The binder, an antibody Fv, covered a largely hydrophobic surface of a JAB domain-containing protein. This surface comprised a helical face with an exposed lysine, an aromatic loop leading into it, and a neighbouring proline-containing loop. All structures and binding effects described here were calculated, and none was measured.

Target: MFQIEGKVEASLIMLMKDALPNEVGGIIVREREVHVLHNHSEHPHDEFLFYLSELKTAVLHYQVPLDRINEDVILWHTHPAGLIGPSRKDMQNRTPLKHHLVLTHVDGNLVPTWY

Starting binder: VH: EVQLVESGGGLIQPGGSLRLSCVVSGFTSDLYTDSWIRQAPGKGLEWVSVIENAGSTDYADSVKGRFTISRDSSQNTLYLQMNSLRAEDTAVYYCARIDLFQIAWGQGTLVTVSS VL: DIQMTQSPSPLSASVGDRVTITCQASQDVSRLLNWYQQKPGKAPKLLIHDASNLAAGVPSRFSGSGSGTDFTFTISSLQPEDIATYYCQQEYKPPFTFGGGTKVEIK

Co-folded model of the target and the binder:
């Protein structure tokens, strides 16, 4: 199981704090590269929604082959208001990607939940 | 297996209206983009409209203001409301659903606009 | 709108020939360019996505290359079942425009 640590963790904490009070999200590629996707939600305080075209552009930028996406790509977003785990909306919006990660802000730290 | 089935095509007078439906089955992802594409007899493919995963819509200039793309609350039925129809709207209309891994097309429904 | 220009159209070739179709975008579309095959009376079939990625179940004689504005689709050895019309399509931004199509025929 991939552990959120080091430079990846520092980047995710910085990104979460910079986006407050909004959710921010994106992908982590090969457990190393953190990439932000724009949140296109009309309700960004408690919802993260992205465009498929922007995800495809990111996957191409990191040169991830289609048959490697489930091995190499983690879809992540934040819960800055402290909800641990995926919301009902998150479960409804779950994608065909293998790895979904929600990162809950608790006292300046991130609590990861895989779903 | 993913299936898209269009219906609602037919013969209509210029200035008339039709609503096309596209029923999607076998699709399990919540991350997708839906489009209508048309093909006039003996002509090439023309993109008509898109509805993105976040619900935003866009249209080809030739149909803007006359056509409206939408989905039902279940998101398994895609619609194209066509108003103020013209002879140049005569075409086979295809629906397509696009996710990260595949693009699925329907078999088409014919709309004929003729006096 | 991004204009997509295909050439040649039409194209005649013999079985076994290498066939090359080009697609030029009026502005940069990165690698978000698809190639479709369409046979009469059928819906289009995706062959190549994102410039160069072969779709599942598509024979390896089909390939694509390019980025930005200039794209190439190749059939390395034309087979009788490859007679169809081929379309490029950009998916960079709406409207997601198609090329005019290239009808490939046997001499």
């Amino acid at each position: 199981m991939f552990q959120i640590e080091g430079k990846v963790e520092a980047s995710l904490i910085m990104l979460m704090k910079d986006a407050l009070p909004n959710e921010v999200g994106g992908i982590i590629v090969r457990e190393r590269e953190v990439h932000v996707l724009h949140n296109h939600s009309e309700h960004p305080h408690d919802e993260f929604l992205f465009y498929l075209s922007e995800l495809k552009t990111a996957v191409l930028h990191y040169q991830v082959p289609l048959d490697r996406i489930n091995e190499d790509v983690i879809l992540w977003h934040t819960h800055p208001a402290g909800l641990i785990g995926p919301s009902r909306k998150d479960m409804q919006n779950r994608t065909p990607l293998k790895h979904h990660l929600v990162l809950t802000h608790v006292d300046g730290n991130l609590v990861p939940t895989w779903y | 297996e993913v299936q898209l089935v269009e219906s609602g095509g037919g013969l209509i007078q210029p200035g008339g209206s039709l609503r096309l439906s596209c029923v999607v089955s076998g699709f399990t992802s919540d991350l997708y983009t839906d489009s209508w594409i048309r093909q006039a007899p003996g002509k090439g493919l023309e993109w008509v409209s898109v509805i993105e995963n976040a619900g935003s819509t866009d249209y080809a200039d030739s149909v803007k203001g006359r056509f409206t793309i939408s989905r039902d609350s279940s998101q398994n039925t895609l619609y194209l409301q066509m108003n103020s129809l013209r002879a140049e709207d005569t075409a086979v209309y295809y629906c397509a659903r696009i996710d990260l891994f595949q693009i699925a097309w329907g078999q088409g429904t014919l709309v004929t606009v003729s006096s | 709108d991004i204009q997509m220009t295909q050439s040649p159209s039409p194209l005649s070739a013999s079985v076994g020939d290498r066939v090359t179709i080009t697609c030029q975008a009026s502005q940069d579309v990165s690698r978000l360019l698809n190639w479709y095959q369409q046979k009469p009376g059928k819906a289009p079939k995706l062959l190549i996505h994102d410039a160069s990625n072969l779709a599942a179940g598509v024979p390896s004689r089909f390939s694509g290359s390019g980025s930005g504005t200039d794209f190439t689709f190749t059939i390395s050895s034309l087979q009788p079942e490859d007679i169809a019309t081929y379309y490029c399509q950009q998916e960079y931004k709406p409207p997601f425009t198609f090329g005019g199509g290239t009808k490939v025929e046997i001499k």

Numbering runs sequentially along each chain and follows no antibody scheme. Binder residues are marked heavy or light, and the reference means the best design at that point.

## Step 1: Heavy 31 and 101, light 32

Heavy Leu31Thr, heavy Phe101Gly and light Leu32Ile were together predicted to be damaging. Heavy Leu31 had rested against target Phe50, Leu52 and Thr95, heavy Phe101 against target Leu66, Ile69 and Pro96, and light Leu32 against target Lys56 and Leu60. The variant could not be placed reliably. Lost hydrophobic bulk was a plausible cause, though no substitution could be singled out.

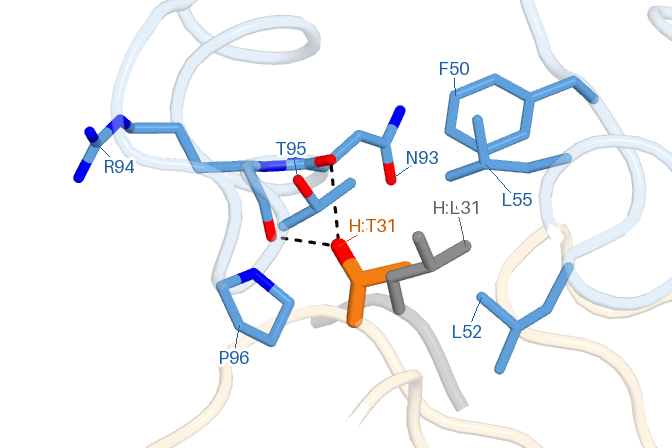
Heavy Leu31Thr near target Phe50, Leu52 and Thr95, with the old side chain gray, the new one orange and target residues blue. Here and below, any dashes link polar atoms that lie close in one sampled model; the text follows the consensus of the predictions, so the two can differ.

## Step 2: Heavy 56

Heavy Ser56Lys was predicted to be tolerated, with no gain to displace the reference. This CDR-H2 serine had hydrogen-bonded to target Tyr51. The lysine variant's position on the target was uncertain, so contacts could not explain the result.

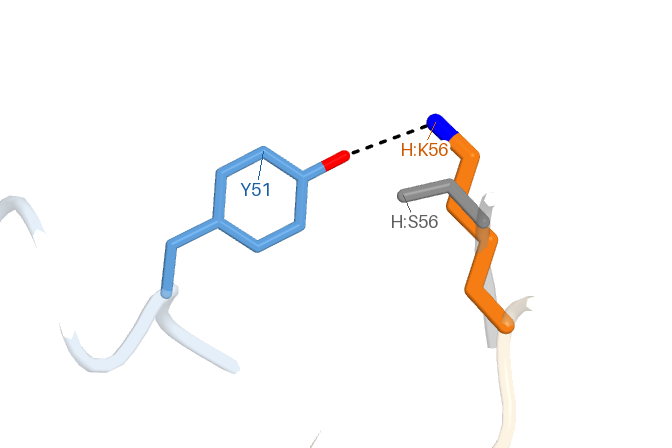
Heavy Ser56Lys beside target Tyr51.

## Step 3: Heavy 52, 53 and 58

The calculation disfavored the combination of heavy Glu52Tyr, Asn53Tyr and Asp58Asn. Heavy Glu52 had lain against target Tyr51, heavy Asn53 had hydrogen-bonded to the backbone of target Phe50 and Leu52, and heavy Asp58 had lacked a stable contact. No dependable binding geometry emerged. Bulky rings may have crowded a site suited to a small amide.

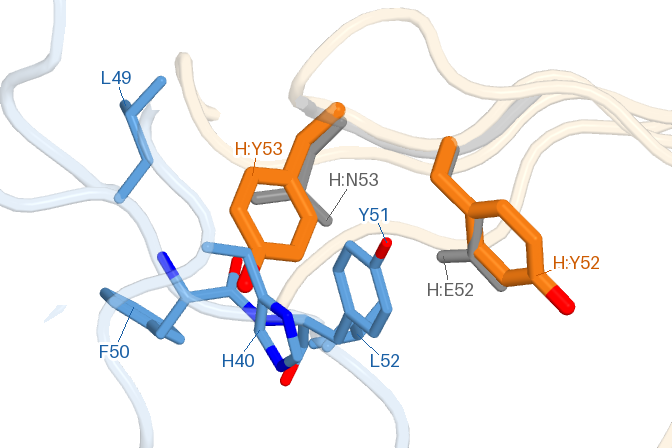
Heavy Asn53Tyr and Glu52Tyr, overlaid on the earlier design's pose, near target Phe50, Tyr51 and Leu52.

## Step 4: Heavy 32

Heavy Tyr32Val was predicted to be advantageous and gave a new reference. The tyrosine had made no lasting target contact, and the valine only grazed target Leu52. So little contact hardly explained the gain, which may have come from how CDR-H1 was seated.

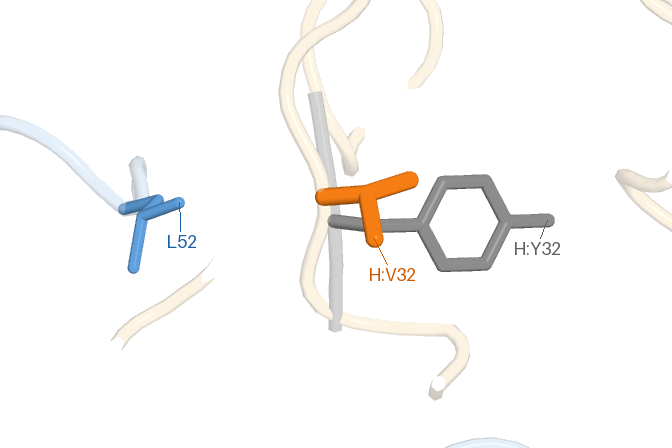
Heavy Tyr32Val beside target Leu52.

## Step 5: Light 31

With light Arg31Lys, the design was about as likely to bind, by the model, and the reference stood. Both side chains merely brushed target Leu60, so the exchange preserved the positive charge at a marginal contact.

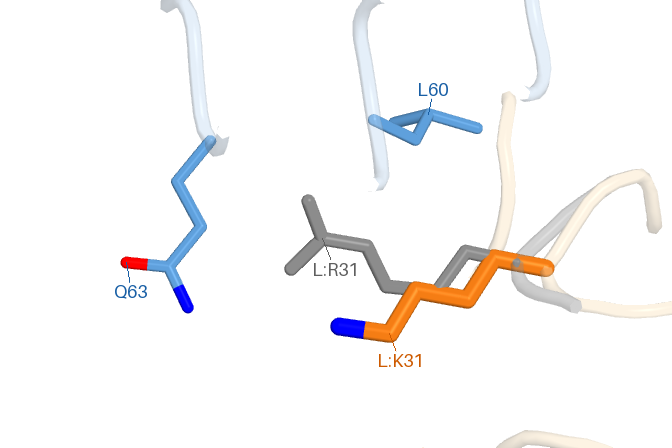
Light Arg31Lys near target Leu60 and Gln63.

## Step 6: Heavy 52 and 101, light 31

Heavy Glu52Thr, heavy Phe101Leu and light Arg31Trp were strongly disfavored by the calculation. In the reference, heavy Glu52 met target Tyr51, heavy Phe101 covered target Leu66 and Pro96, and light Arg31 skimmed target Leu60. The variant had no trustworthy placement. Leucine may have covered less than the aromatic ring, but either companion substitution could have been responsible.

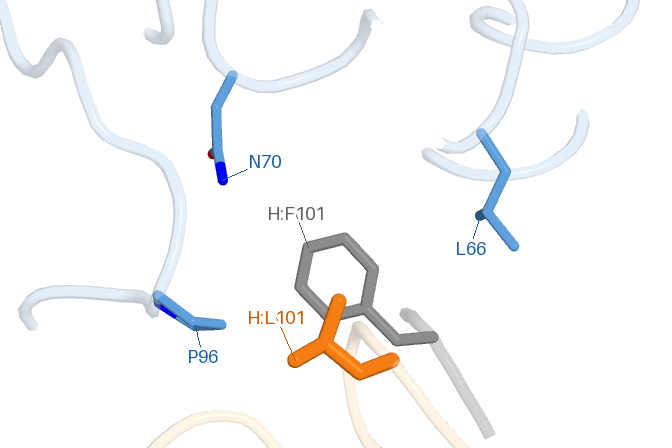
Heavy Phe101Leu, overlaid on the earlier design's pose, near target Leu66, Asn70 and Pro96.

## Step 7: Heavy 29 and 54

Heavy Ser29Gly with Ala54Leu made the design much more likely to bind, by the model, and this variant became the reference. Heavy Ala54 had by then leaned on target Leu49, whereas leucine spread across target His40, Leu49, Phe50 and Tyr51. Heavy Asn53 also settled against target Tyr51, while the glycine gave up the serine's contact with target Pro96. Fuller hydrophobic coverage of the aromatic loop was the likeliest explanation, although the glycine's share was not isolated.

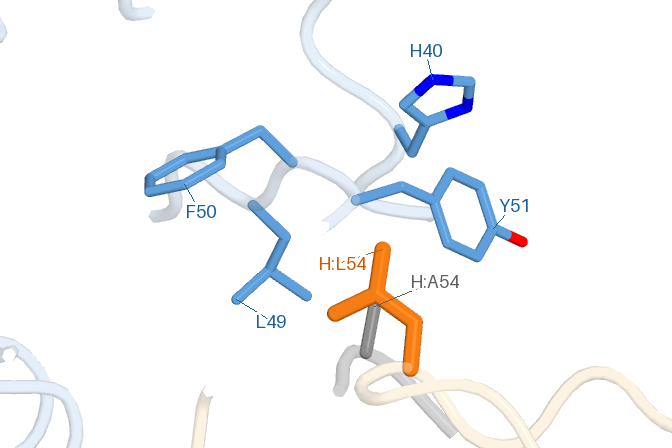
Heavy Ala54Leu among target His40, Leu49, Phe50 and Tyr51.

## Step 8: Light 49 and 93

Light His49Ile and Lys93Arg were predicted to be tolerated but were not carried forward. The framework histidine had pressed against target Leu66, which isoleucine scarcely reached, and light position 93 had no stable contact before or after. Heavy Phe101 traded target Leu66 for Asn70, suggesting some freedom at this edge.

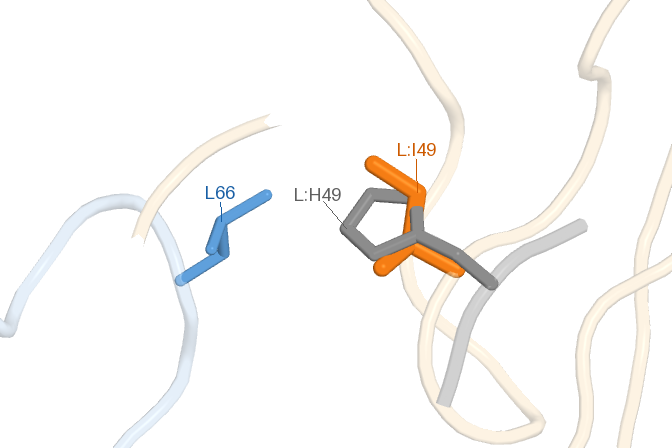
Light His49Ile beside target Leu66.

## Step 9: Heavy 31, 54 and 56

Heavy Leu31Lys, Leu54Met and Ser56Gly were predicted to be severely damaging. The lysine left target Phe50 and Leu52 and lay along target Asn93, Arg94 and Thr95. Methionine kept the contacts of heavy Leu54, but glycine lost the serine's contact with target Tyr51. A new backbone hydrogen bond from heavy Leu100 to target Lys56 did not compensate. Putting a charge in place of a hydrophobic anchor seemed the most probable cost.

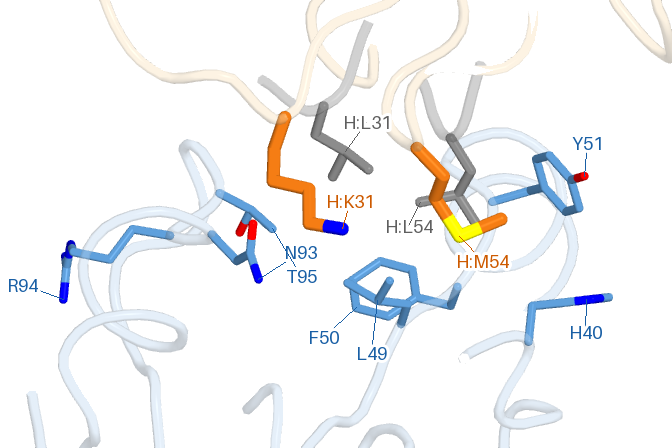
Heavy Leu31Lys and Leu54Met near target Leu49, Phe50, Tyr51, Asn93 and Arg94.

## Step 10: Heavy 31 and 100, light 32

Carrying heavy Leu31Phe, heavy Leu100Asn and light Leu32Gln, the design was far less likely to bind, by the model. Heavy Leu100 in CDR-H3 had nestled among target Leu55, Lys56, Ile69 and Leu97, flanked by the other two leucines in their earlier sites. The variant's arrangement was unresolved. Polar amides would probably suit these greasy patches poorly, and phenylalanine may have been too large.

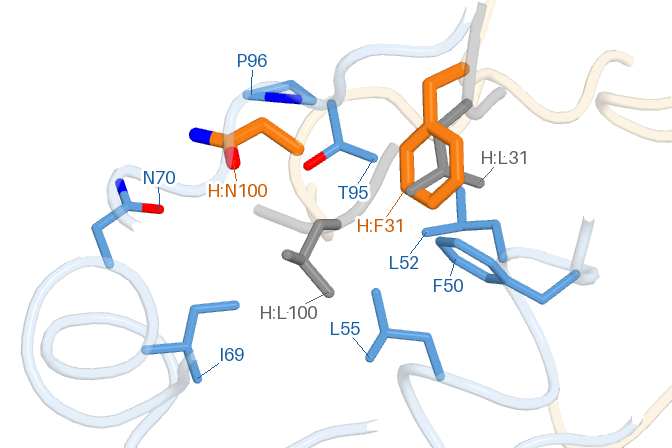
Heavy Leu31Phe and Leu100Asn near target Phe50, Leu52, Leu55 and Ile69.

## Step 11: Heavy 31 and 53

The calculation heavily disfavored heavy Leu31Ile with Asn53Thr. Both original residues had engaged target Phe50 and Leu52, the leucine through packing and the asparagine through hydrogen bonds to their backbone. No convincing complex was obtained. Isoleucine keeps leucine's size but changes its branching, and threonine lacks asparagine's reach, so either could have spoiled a close fit.

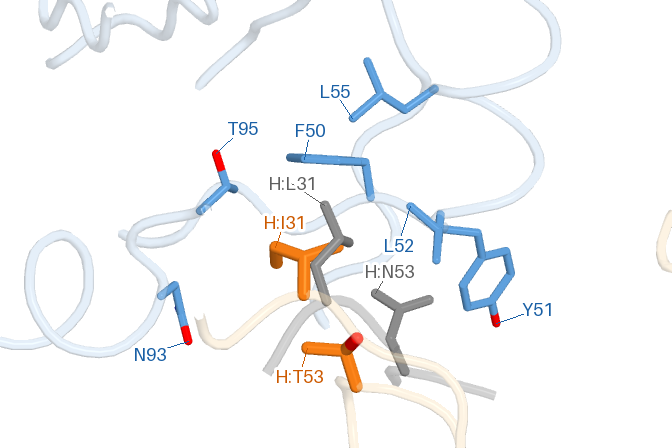
Heavy Leu31Ile and Asn53Thr near target Phe50, Tyr51 and Leu52.

## Step 12: Heavy 33

Heavy Thr33Ile was predicted to be tolerated, leaving the reference unchanged. Isoleucine sat firmly against target Leu52, which threonine had only grazed. Heavy Ile98 gained contact with target Lys56, while light Glu91 lost its salt bridge to that lysine. These shifts may have cancelled out.

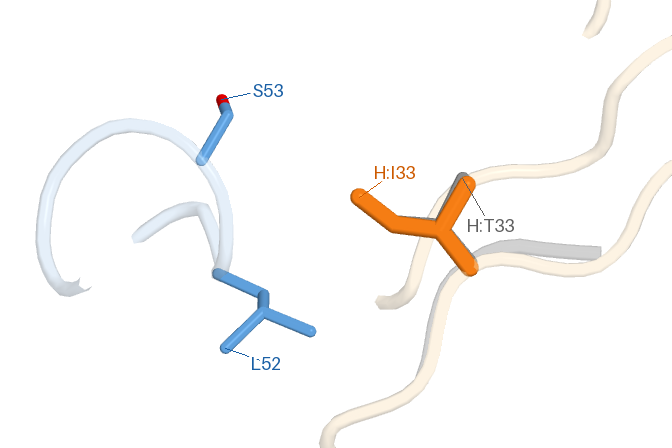
Heavy Thr33Ile near target Leu52 and Ser53.

## Step 13: Heavy 32 and 54, light 91

Heavy Val32Tyr, heavy Leu54Ala and light Glu91Asp were predicted to be highly damaging. Heavy position 32 still just reached target Leu52, but the alanine retained only target Leu49. Heavy Asn53 lost its hydrogen bond to target Phe50 and, like heavy Ser56, its packing with target Tyr51. The shorter aspartate formed no salt bridge with target Lys56, and new contacts from light Leu32 and Tyr92 to target Ser53 did not make up the difference. The result was consistent with steps 4 and 7, which it partly undid.

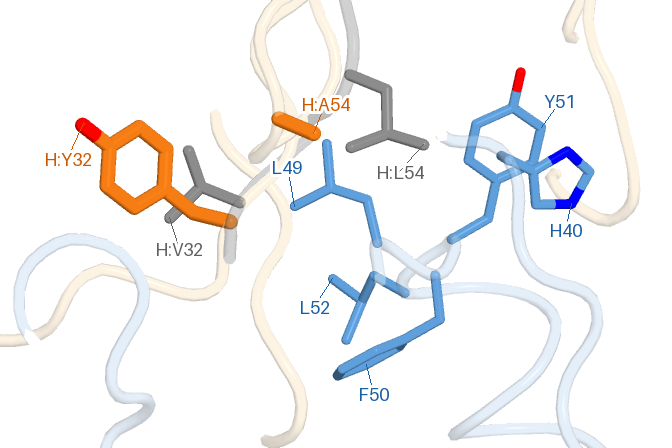
Heavy Leu54Ala and Val32Tyr near target His40, Leu49, Phe50, Tyr51 and Leu52.

## Step 14: Heavy 52, light 31 and 32

Heavy Glu52Ile, light Arg31Asn and light Leu32Met left the design much less likely to bind, by the model. The original residues had rested on target Tyr51, on Leu60, and on Lys56 and Leu60, respectively. Without a reliable model of the complex, the cause remained unclear.

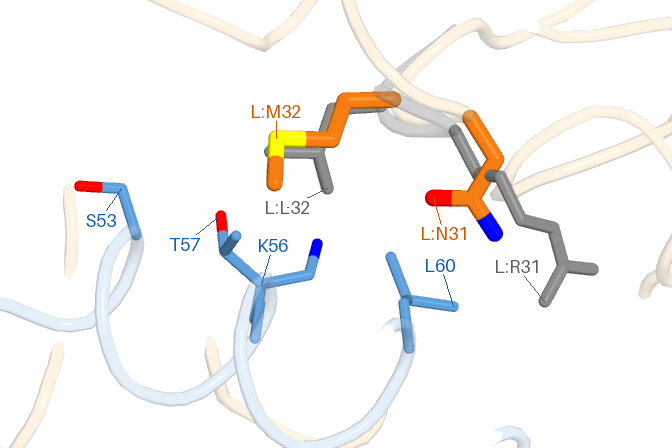
Light Leu32Met and Arg31Asn, overlaid on the earlier design's pose, near target Lys56, Thr57 and Leu60.

## Step 15: Heavy 30, light 31 and 91

Heavy Asp30Asn, light Arg31Gly and light Glu91Tyr were favored by the calculation and became the reference. The asparagine hydrogen-bonded to the backbone of target Gln92, which the aspartate had only brushed; an amide can donate to a carbonyl where a carboxylate cannot. The glycine kept only faint contact with target Leu60. The tyrosine packed against target Lys56 in place of the salt bridge, and that lysine gained backbone hydrogen bonds with heavy Asp99 and Leu100. Credit could not be divided among the substitutions.

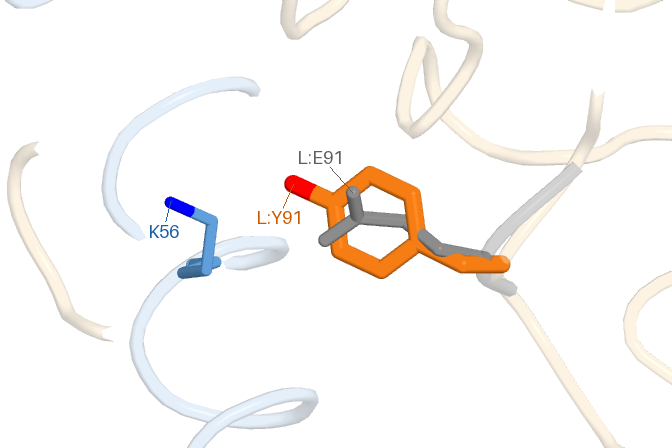
Light Glu91Tyr beside target Lys56.

## The resulting design

The best design came from step 15 and carried heavy Ser29Gly, Asp30Asn, Tyr32Val and Ala54Leu with light Arg31Gly and Glu91Tyr. Its interface was modelled with confidence, and it was predicted to be far more likely to bind than the starting Fv.

Final binder: VH: EVQLVESGGGLIQPGGSLRLSCVVSGFTGNLVTDSWIRQAPGKGLEWVSVIENLGSTDYADSVKGRFTISRDSSQNTLYLQMNSLRAEDTAVYYCARIDLFQIAWGQGTLVTVSS VL: DIQMTQSPSPLSASVGDRVTITCQASQDVSGLLNWYQQKPGKAPKLLIHDASNLAAGVPSRFSGSGSGTDFTFTISSLQPEDIATYYCQQYYKPPFTFGGGTKVEIK

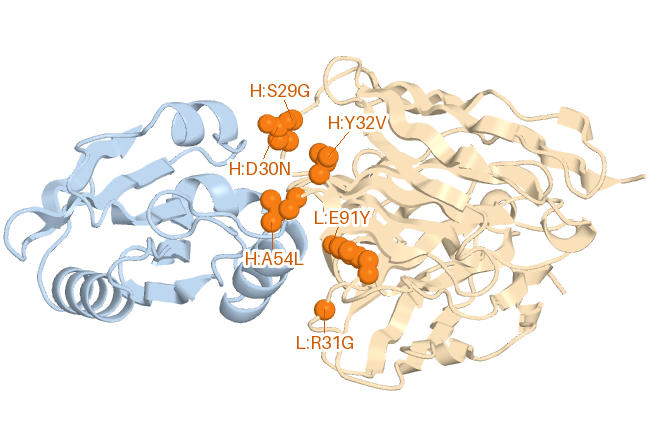
The final complex, with the target pale blue, the binder pale orange and side chains that differ from the start as orange spheres.

## What the predictions favored

The predictions favored hydrophobic coverage: heavy Leu31 on target Phe50 and Leu52, heavy Leu54 across the aromatic loop, heavy Leu100 and Phe101 around target Ile69, and light Leu32 on target Leu60. Small amides at heavy 30 and 53 supplied hydrogen bonds to the target backbone, and valine was preferred to tyrosine at heavy 32. Target Lys56 was met by a salt bridge from light Asp50, packing from light Tyr91 and hydrogen bonds with CDR-H3, so an acid at light 91 appeared dispensable in that setting.

The calculations argued against shrinking the hydrophobic anchors or making them polar. Every variant that replaced heavy Leu31, Glu52, Asn53, Leu100 or Phe101, or light Leu32, was disfavored, though always with other substitutions present. Heavy 33 and 56 and light 31, 49 and 93 appeared more accommodating.